# Designing a minibinder for an RNA methyltransferase from Nitrososphaerota

Target sequence: MRKFNLIVTTLRGQENLAAIELEDLLRSLGDESPQVSLTSVAGLITARTNLDPFEVINKVREIIKEEPWRIGNLMRLIPIEEVVESNLEEISQVVEKLSSKIPEDATFRITIEKRHTSLSSSEIIEMAAKKVNRKVNLKNPDWIILIEVVGAFTGISVIKPDQILSIAKLQKIR

Starting binder: MTEEEKRIAEAKEKFKPIAEEEAKELGYTRVEIIKFKKNDKWVLAAIFSNDPDGEPVDGGIFEV

Modelled complex:
């Protein structure tokens, strides 16, 4: 099992340019050996960085504000806390573990994106929801349980809504 | 139809327009409402998608 801690989306057909850009970006932020990978999914690449992925999100948000021209081929930047094999049991265990981040009086929702899998979204939601005893708020959650299925591997994070960075929306896509 | 099924059907009718409005605000075109048991209570969840086959999705739980 290979552990990425960033998922990055691009326009289809721009994955190679995006991978080069992401590697350069992570190096400029202080990662001397970022590991950026193409995937079998069009418009999606992954990375393993020695940097804190949540700090990467924060720093990139500042770059977009001050130097928007530095980022041309990255559309979304998604922090990943855990990677497991794409099966219900392993996903369930990680969701239970990470859900302790959600305060008792906070609300959440589950967001799933799946690619190249036969896993059922309803089964994933049902299984994950059974592990989390917090109130749901679909519209204005305090926390998001993020489940990103990428073929044989699934990235999972429990995050605040603003911790997924939509670079394209911030730059008003060219 | 049993009393339980009637209660769930009524809950689905109340839940569906809420889920449809949220799906629209999030940019999804399809909504599927599912039910399952959690702690001996029926709960409803919404699955959002742009693909007729239901991918990608957002979801959540509401208790019935």
């Amino acid at each position: 099992m290979r552990k990425f801690n960033l998922i990055v989306t691009t326009l289809r057909g721009q994955e190679n340019l995006a991978a080069i850009e992401l590697e350069d970006l992570l190096r400029s932020l202080g990662d001397e050996s970022p590991q950026v990978s193409l995937t079998s999914v069009a418009g999606l690449i992954t990375a393993r960085t020695n940097l804190d992925p949540f700090e990467v999100i924060n720093k990139v948000r500042e770059i977009i504000k001050e130097e928007p021209w530095r980022i041309g081929n990255l559309m979304r930047l998604i922090p990943i806390e855990e990677v497991v094999e794409s099966n219900l049991e392993e996903i369930s265990q990680v969701v239970e573990k990470l859900s302790s981040k959600i305060p008792e009086d906070a609300t959440f929702r589950i967001t799933i994106e799946k690619r190249h899998t036969s896993l059922s979204s309803s089964e994933i939601i049902e299984m994950a929801a059974k592990k989390v005893n917090r109130k749901v708020n679909l519209k204005n959650p305090d926390w998001i349980i993020l489940i990103e299925v990428v073929g044989a591997f699934t990235g999972i994070s429990v995050i605040k809504p603003d911790q997924i960075l939509s670079i394209a929306k911030l730059q008003k896509i060219r | 139809m049993t009393e339980e099924e009637k209660r769930i059907a009524e809950a689905k009718e109340k839940f569906k327009p809420i889920a449809e409005e949220e799906a629209k605000e999030l940019g999804y075109t399809r909504v599927e409402i599912i039910k399952f048991k959690k702690n001996d209570k029926w709960v409803l969840a919404a699955i959002f998608s742009n693909d007729p086959d239901g991918e990608p999705v957002d979801g959540g739980i509401f208790e019935v």

All structures and binding effects described here are computed, not measured.

## What do Phe36 to Ala and Gly60 to Trp do?

The variant scores far below the starting design, which remains the incumbent. Alanine removes the ring lying against target Glu126, Ala129 and Lys130, while tryptophan may crowd the interface. No reliable complex is predicted, so both explanations are tentative.

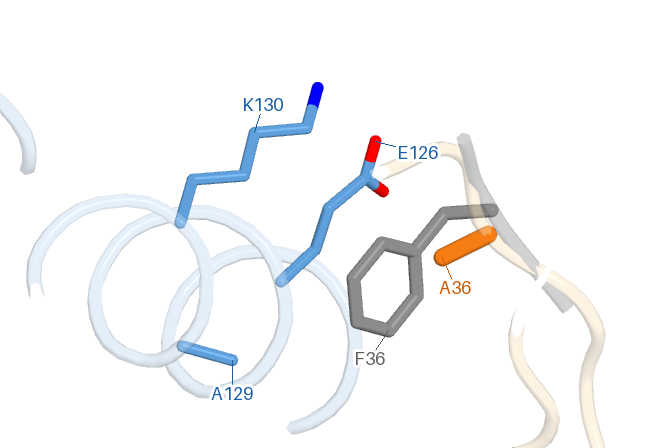
Phe36 to Ala, overlaid on the incumbent complex near target Glu126, Ala129 and Lys130, with the old side chain gray, the new orange and target residues blue. Dashes in these pictures mark polar contacts in a single prediction; the text follows the consensus of the predictions, so the two can differ.

## How do Glu22 to Arg and Ile61 to Tyr fare?

The modelled interaction is essentially unchanged, and the incumbent stays. Both new side chains hydrogen-bond to the target backbone, and the tyrosine also reaches target Phe108. Repulsion between binder Arg22 and target Arg109 may offset these gains.

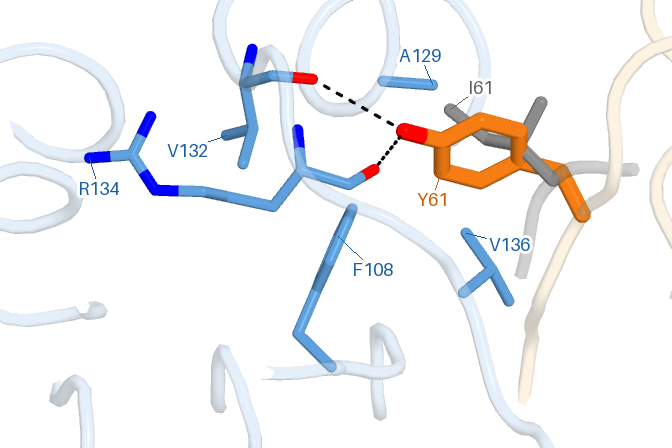
Ile61 to Tyr beside target Phe108, Ala129, Val132, Arg134 and Val136.

## What follows from Asn39 to Thr and Gly60 to Leu?

The pair is computed to be unfavorable. Both original residues only graze the target, the glycine near its Ile125, Val136 and Leu138. Leucine may not fit there, but the variant's placement is too uncertain to tell.

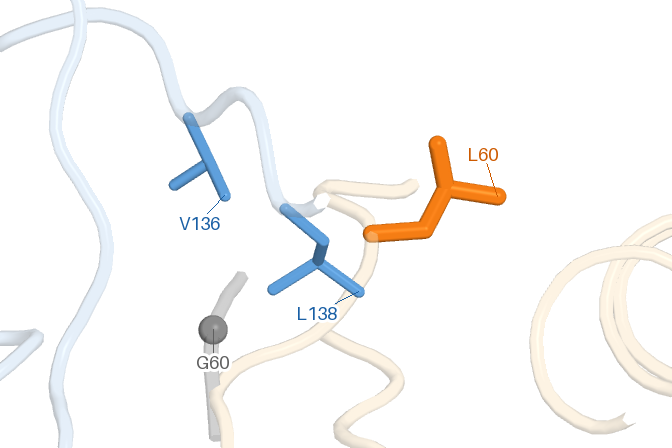
Gly60 to Leu, overlaid on the incumbent complex near target Val136 and Leu138.

## What about Phe36 to His and Ile61 to Phe?

This variant scores below the incumbent, with no dependable binding geometry. Histidine makes a contacting ring more polar, and phenylalanine adds bulk near target Ala129 and Val136. Either could be responsible.

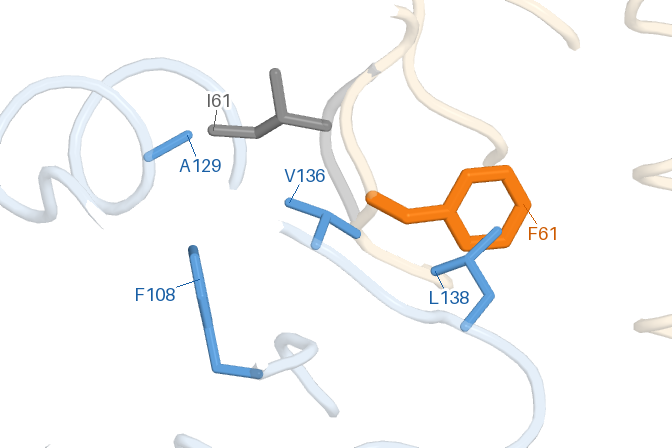
Ile61 to Phe, overlaid on the incumbent complex near target Phe108, Ala129, Val136 and Leu138.

## How does Glu25 to Gln combine with Phe36 to His?

The modelled interaction gets much weaker. Neutral glutamine cannot keep the salt bridge to target Lys139, which may compound the loss of the phenyl ring. No trustworthy structure emerges to confirm this.

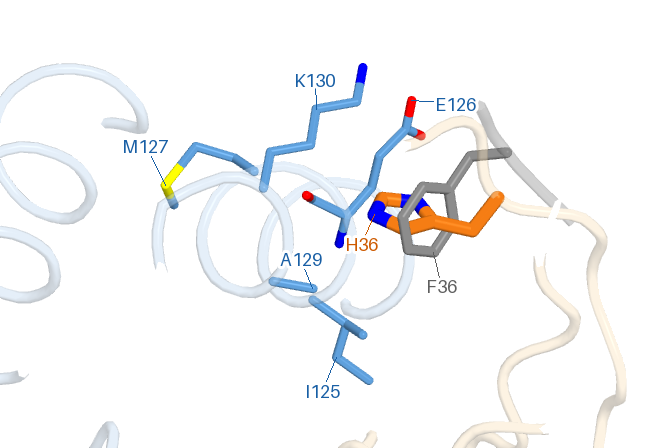
Phe36 to His, overlaid on the incumbent complex near target Glu126, Ala129 and Lys130.

## What happens with Pro56 to Gly and Asp58 to Leu?

The variant scores far above the incumbent and replaces it. Binder position 58 trades a salt bridge with target Arg109 and a hydrogen bond with Thr111 for hydrophobic contact with target Ile110, Ile125 and Val136. Glycine supplies the backbone NH that proline lacks.

The binder shifts, and its residues 56 and 58 take over from 57 and 59 in backbone pairing with target Ile112 and Ile110. New hydrogen bonds also reach target Lys114 and Ser121. Strand pairing and leucine burial probably both contribute.

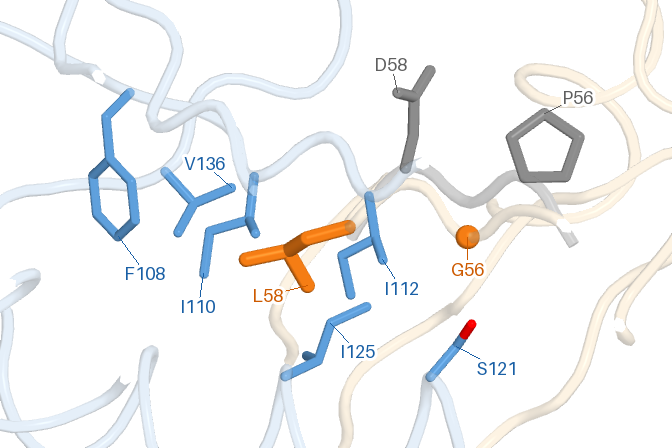
Asp58 to Leu and Pro56 to Gly near target Ile110, Ile112, Ile125 and Val136, with the old binder overlaid on the new complex.

## Where do Gly54 to Gln and Gly56 to Gln lead?

They are computed to be strongly unfavorable. Binder Gln56 keeps its backbone pairing and hydrogen-bonds to target Ser121, but binder residues 52 and 54 lose their bonds to target Lys114. The loop may need glycine's flexibility to reach it.

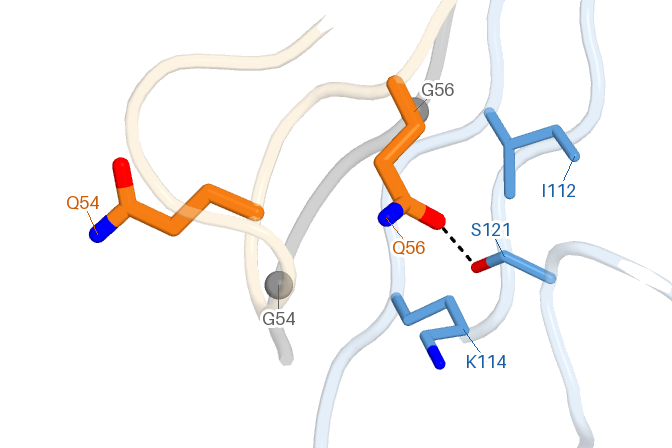
Gly54 to Gln and Gly56 to Gln beside target Ile112, Lys114 and Ser121.

## What comes of Phe36 to Arg and Lys37 to Tyr?

The modelled interaction gets far weaker, and the binder has no clear placement. The lysine only brushes the target, so losing the ring against target Glu126 and Lys130 is a plausible, unproven cause.

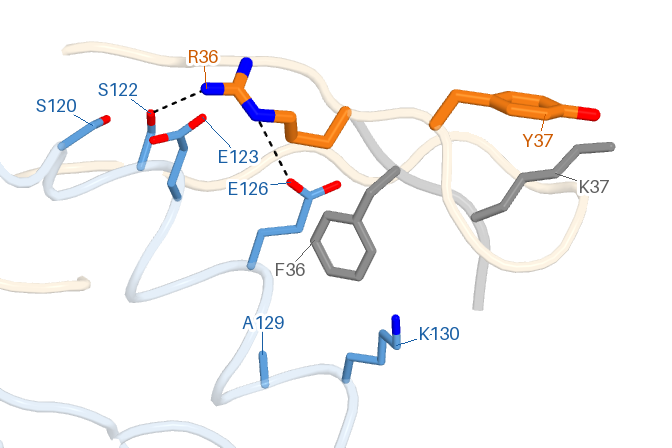
Phe36 to Arg and Lys37 to Tyr near target Glu123, Glu126 and Lys130.

## How do Val57 to Ile and Leu58 to Val perform?

Together they score far below the incumbent. Isoleucine adds bulk beside target Thr111, while the shorter valine may fail to fill the space among target Ile110, Ile125 and Val136. The predicted arrangement is too uncertain to check.

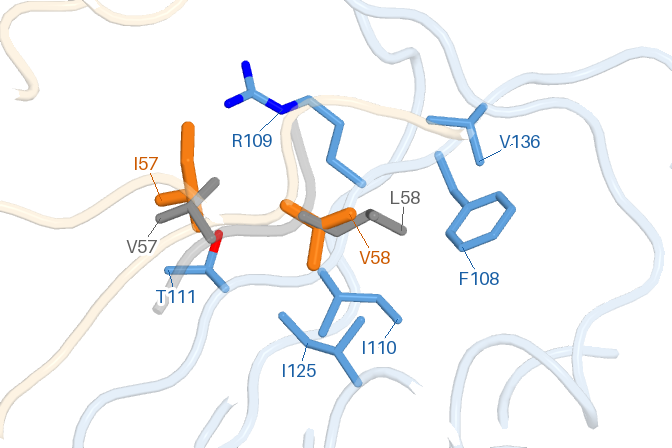
Val57 to Ile and Leu58 to Val, overlaid on the incumbent complex near target Ile110, Thr111, Ile125 and Val136.

## What is the effect of Ile34 to Thr and Leu58 to Met?

It is computed to be very unfavorable. Threonine gains a hydrogen bond to target Glu126 but loses contact with Ser122, and methionine keeps all of leucine's partners. These contacts do not readily explain so large a drop.

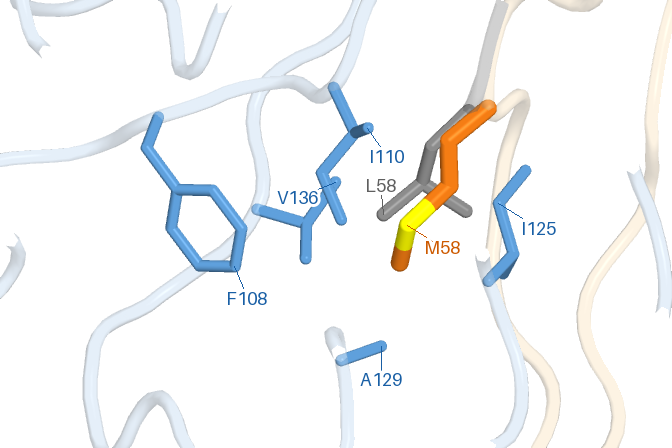
Leu58 to Met among target Phe108, Ile110, Ile125 and Val136.

## And Glu22 to Gln with Leu58 to Ser?

The variant scores far below the incumbent. Glutamine picks up target Leu138, but serine no longer reaches target Val136, and the bonds to target Lys114 and Ser121 disappear. A small polar side chain probably suits the hydrophobic patch poorly.

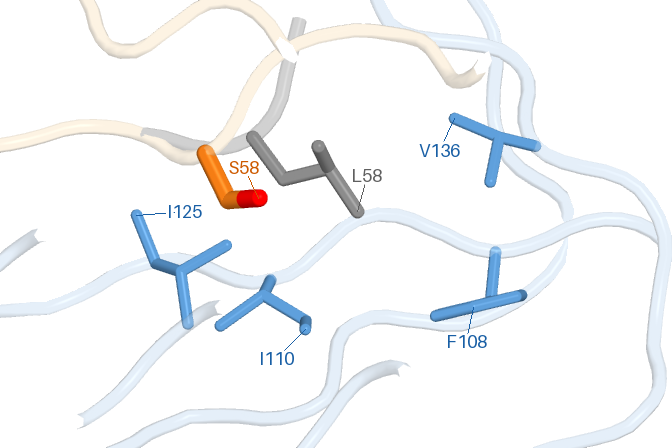
Leu58 to Ser near target Phe108, Ile110, Ile125 and Val136.

## What do Glu22 to Gln and Leu26 to Gln do?

The modelled interaction gets stronger, and both mutations carry forward. Binder Gln26 rests against target Leu138, which the leucine only skims, and binder Gln22 comes just within reach. Glutamine may cover this residue while keeping its amide solvated.

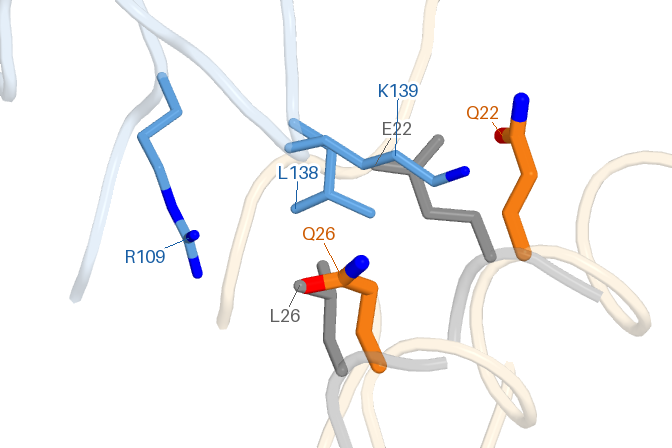
Glu22 to Gln and Leu26 to Gln near target Arg109, Leu138 and Lys139.

## How do Gln26 to Phe and Lys38 to Asn fare?

They score far below the new incumbent. Phenylalanine contacts target Leu138 and Lys139, but asparagine loses lysine's hydrogen bonds to target Asn133 and the backbone of Ala129 and Val132. Lysine's reach and charge probably suit the carbonyls at this helix end.

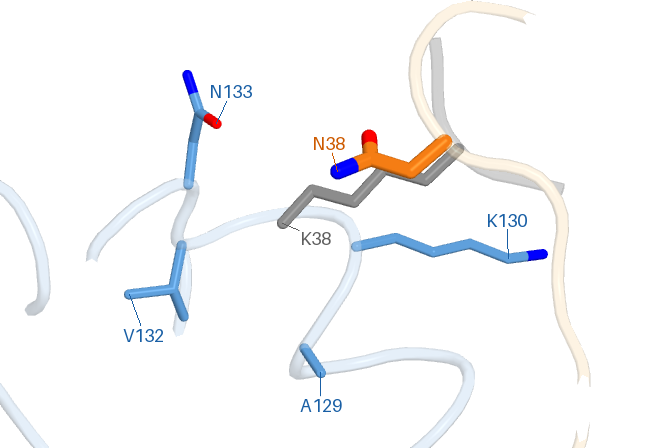
Lys38 to Asn beside target Ala129, Lys130, Val132 and Asn133.

## What about Phe15 to Tyr and Phe48 to Tyr?

This pair is computed to be favorable, giving a new incumbent. Binder position 15 still has no lasting target contact, and position 48 still leans on target Leu138. The benefit may be indirect: binder Gln26 now meets target Lys139, and binder Asn39 hydrogen-bonds to target Asn133.

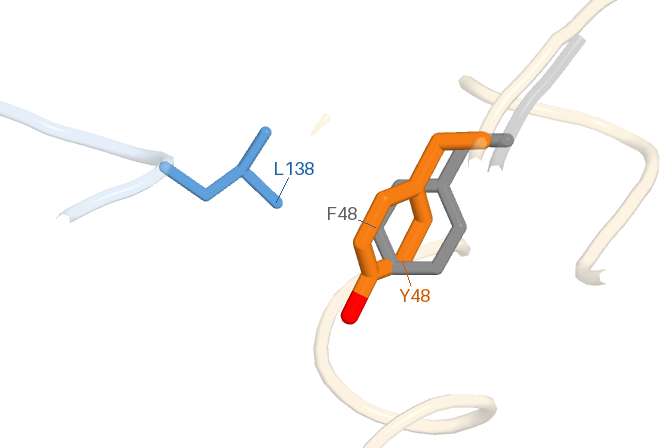
Phe48 to Tyr beside target Leu138.

## What happens with Gln22 to Met and Glu55 to Arg?

The modelled interaction gets weaker. Methionine settles against target Leu138, and arginine replaces a like-charge encounter with target Glu113 with a salt bridge. However, binder Gly54 loses its backbone bond to target Lys114, which may outweigh both gains.

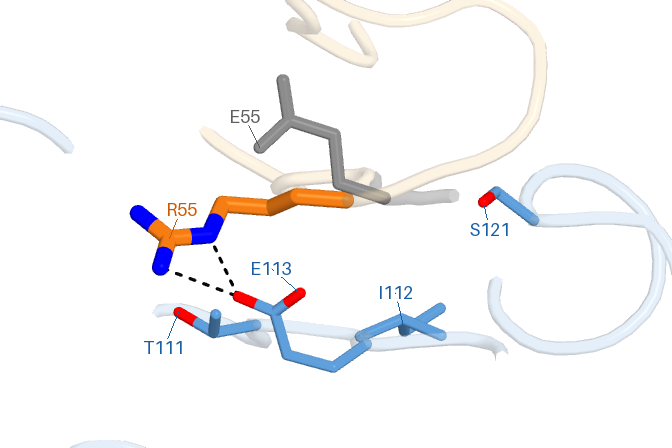
Glu55 to Arg near target Thr111, Ile112, Glu113 and Ser121.

## Where do Glu25 to Asp and Glu55 to Gln lead?

The variant scores about level with the incumbent and is not kept. The shorter aspartate loses the salt bridge to target Lys139. Glutamine removes the like charge near target Glu113, but the bond to target Ser121 goes too. These effects may cancel.

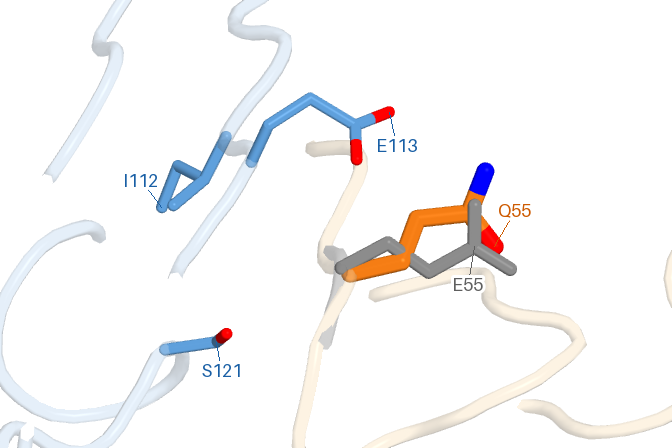
Glu55 to Gln near target Ile112, Glu113 and Ser121.

## How do Lys16 to Arg and Gln26 to Glu perform?

They are computed to be unfavorable. Neither lysine nor arginine steadily engages the target, and glutamate keeps glutamine's contacts with target Leu138 and Lys139. The contacts leave this result unexplained.

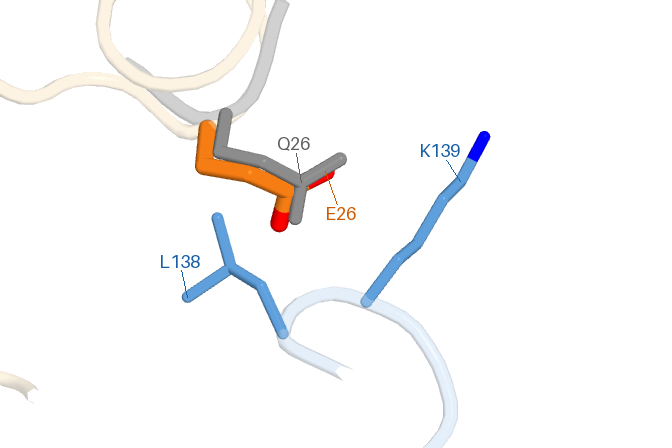
Gln26 to Glu beside target Leu138 and Lys139.

## What comes of Ile34 to Met and Ile61 to Phe?

The modelled interaction gets much weaker, with no convincing bound structure. Binder Ile34 lies against target Ser122 and Glu126, and binder Ile61 against target Val136. Replacing these strand-favoring, branched residues may disturb either fit or fold.

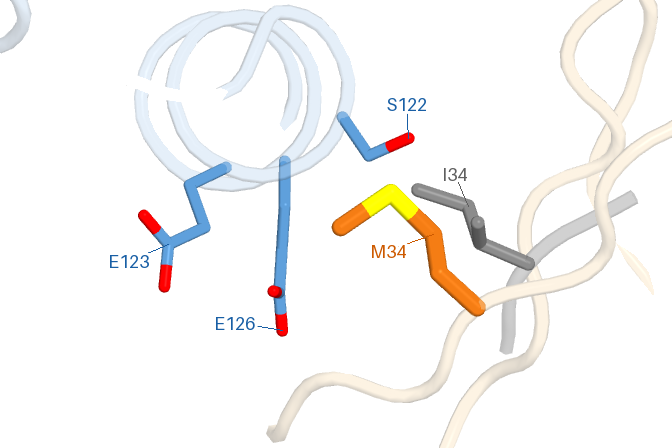
Ile34 to Met near target Ser122, Glu123 and Glu126.

## Which design comes out on top?

The best design scores far above the start and has a confidently predicted interface. It carries Phe15 to Tyr, Glu22 to Gln, Leu26 to Gln, Phe48 to Tyr, Pro56 to Gly and Asp58 to Leu.

Final binder: MTEEEKRIAEAKEKYKPIAEEQAKEQGYTRVEIIKFKKNDKWVLAAIYSNDPDGEGVLGGIFEV

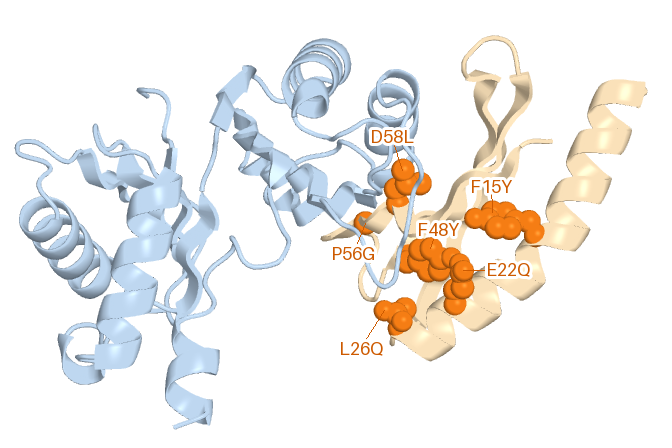
The final complex, with the target pale blue, the binder pale orange and the mutated side chains as orange spheres.

## What does this target want from a binder?

The predictions favor backbone pairing of binder Gly54, Gly56 and Leu58 with target Lys114, Ile112 and Ile110. The leucine also fills the hydrophobic patch of target Phe108, Ile110, Ile125 and Val136.

Along the target helix, they favor keeping the binder's hydrophobic Ile34, Phe36 and Ile47, with the long Lys38 at the helix end and Ile61 nearby. Binder Gln26 and Tyr48 cover target Leu138, while binder Glu25 pairs with target Lys139.

Because the mutations come in pairs, individual blame is uncertain. Still, the predictions argue against replacing binder Leu58 or Phe36, shortening Lys38, enlarging Gly54 and Gly56 together, or gaining a salt bridge at the cost of backbone pairing.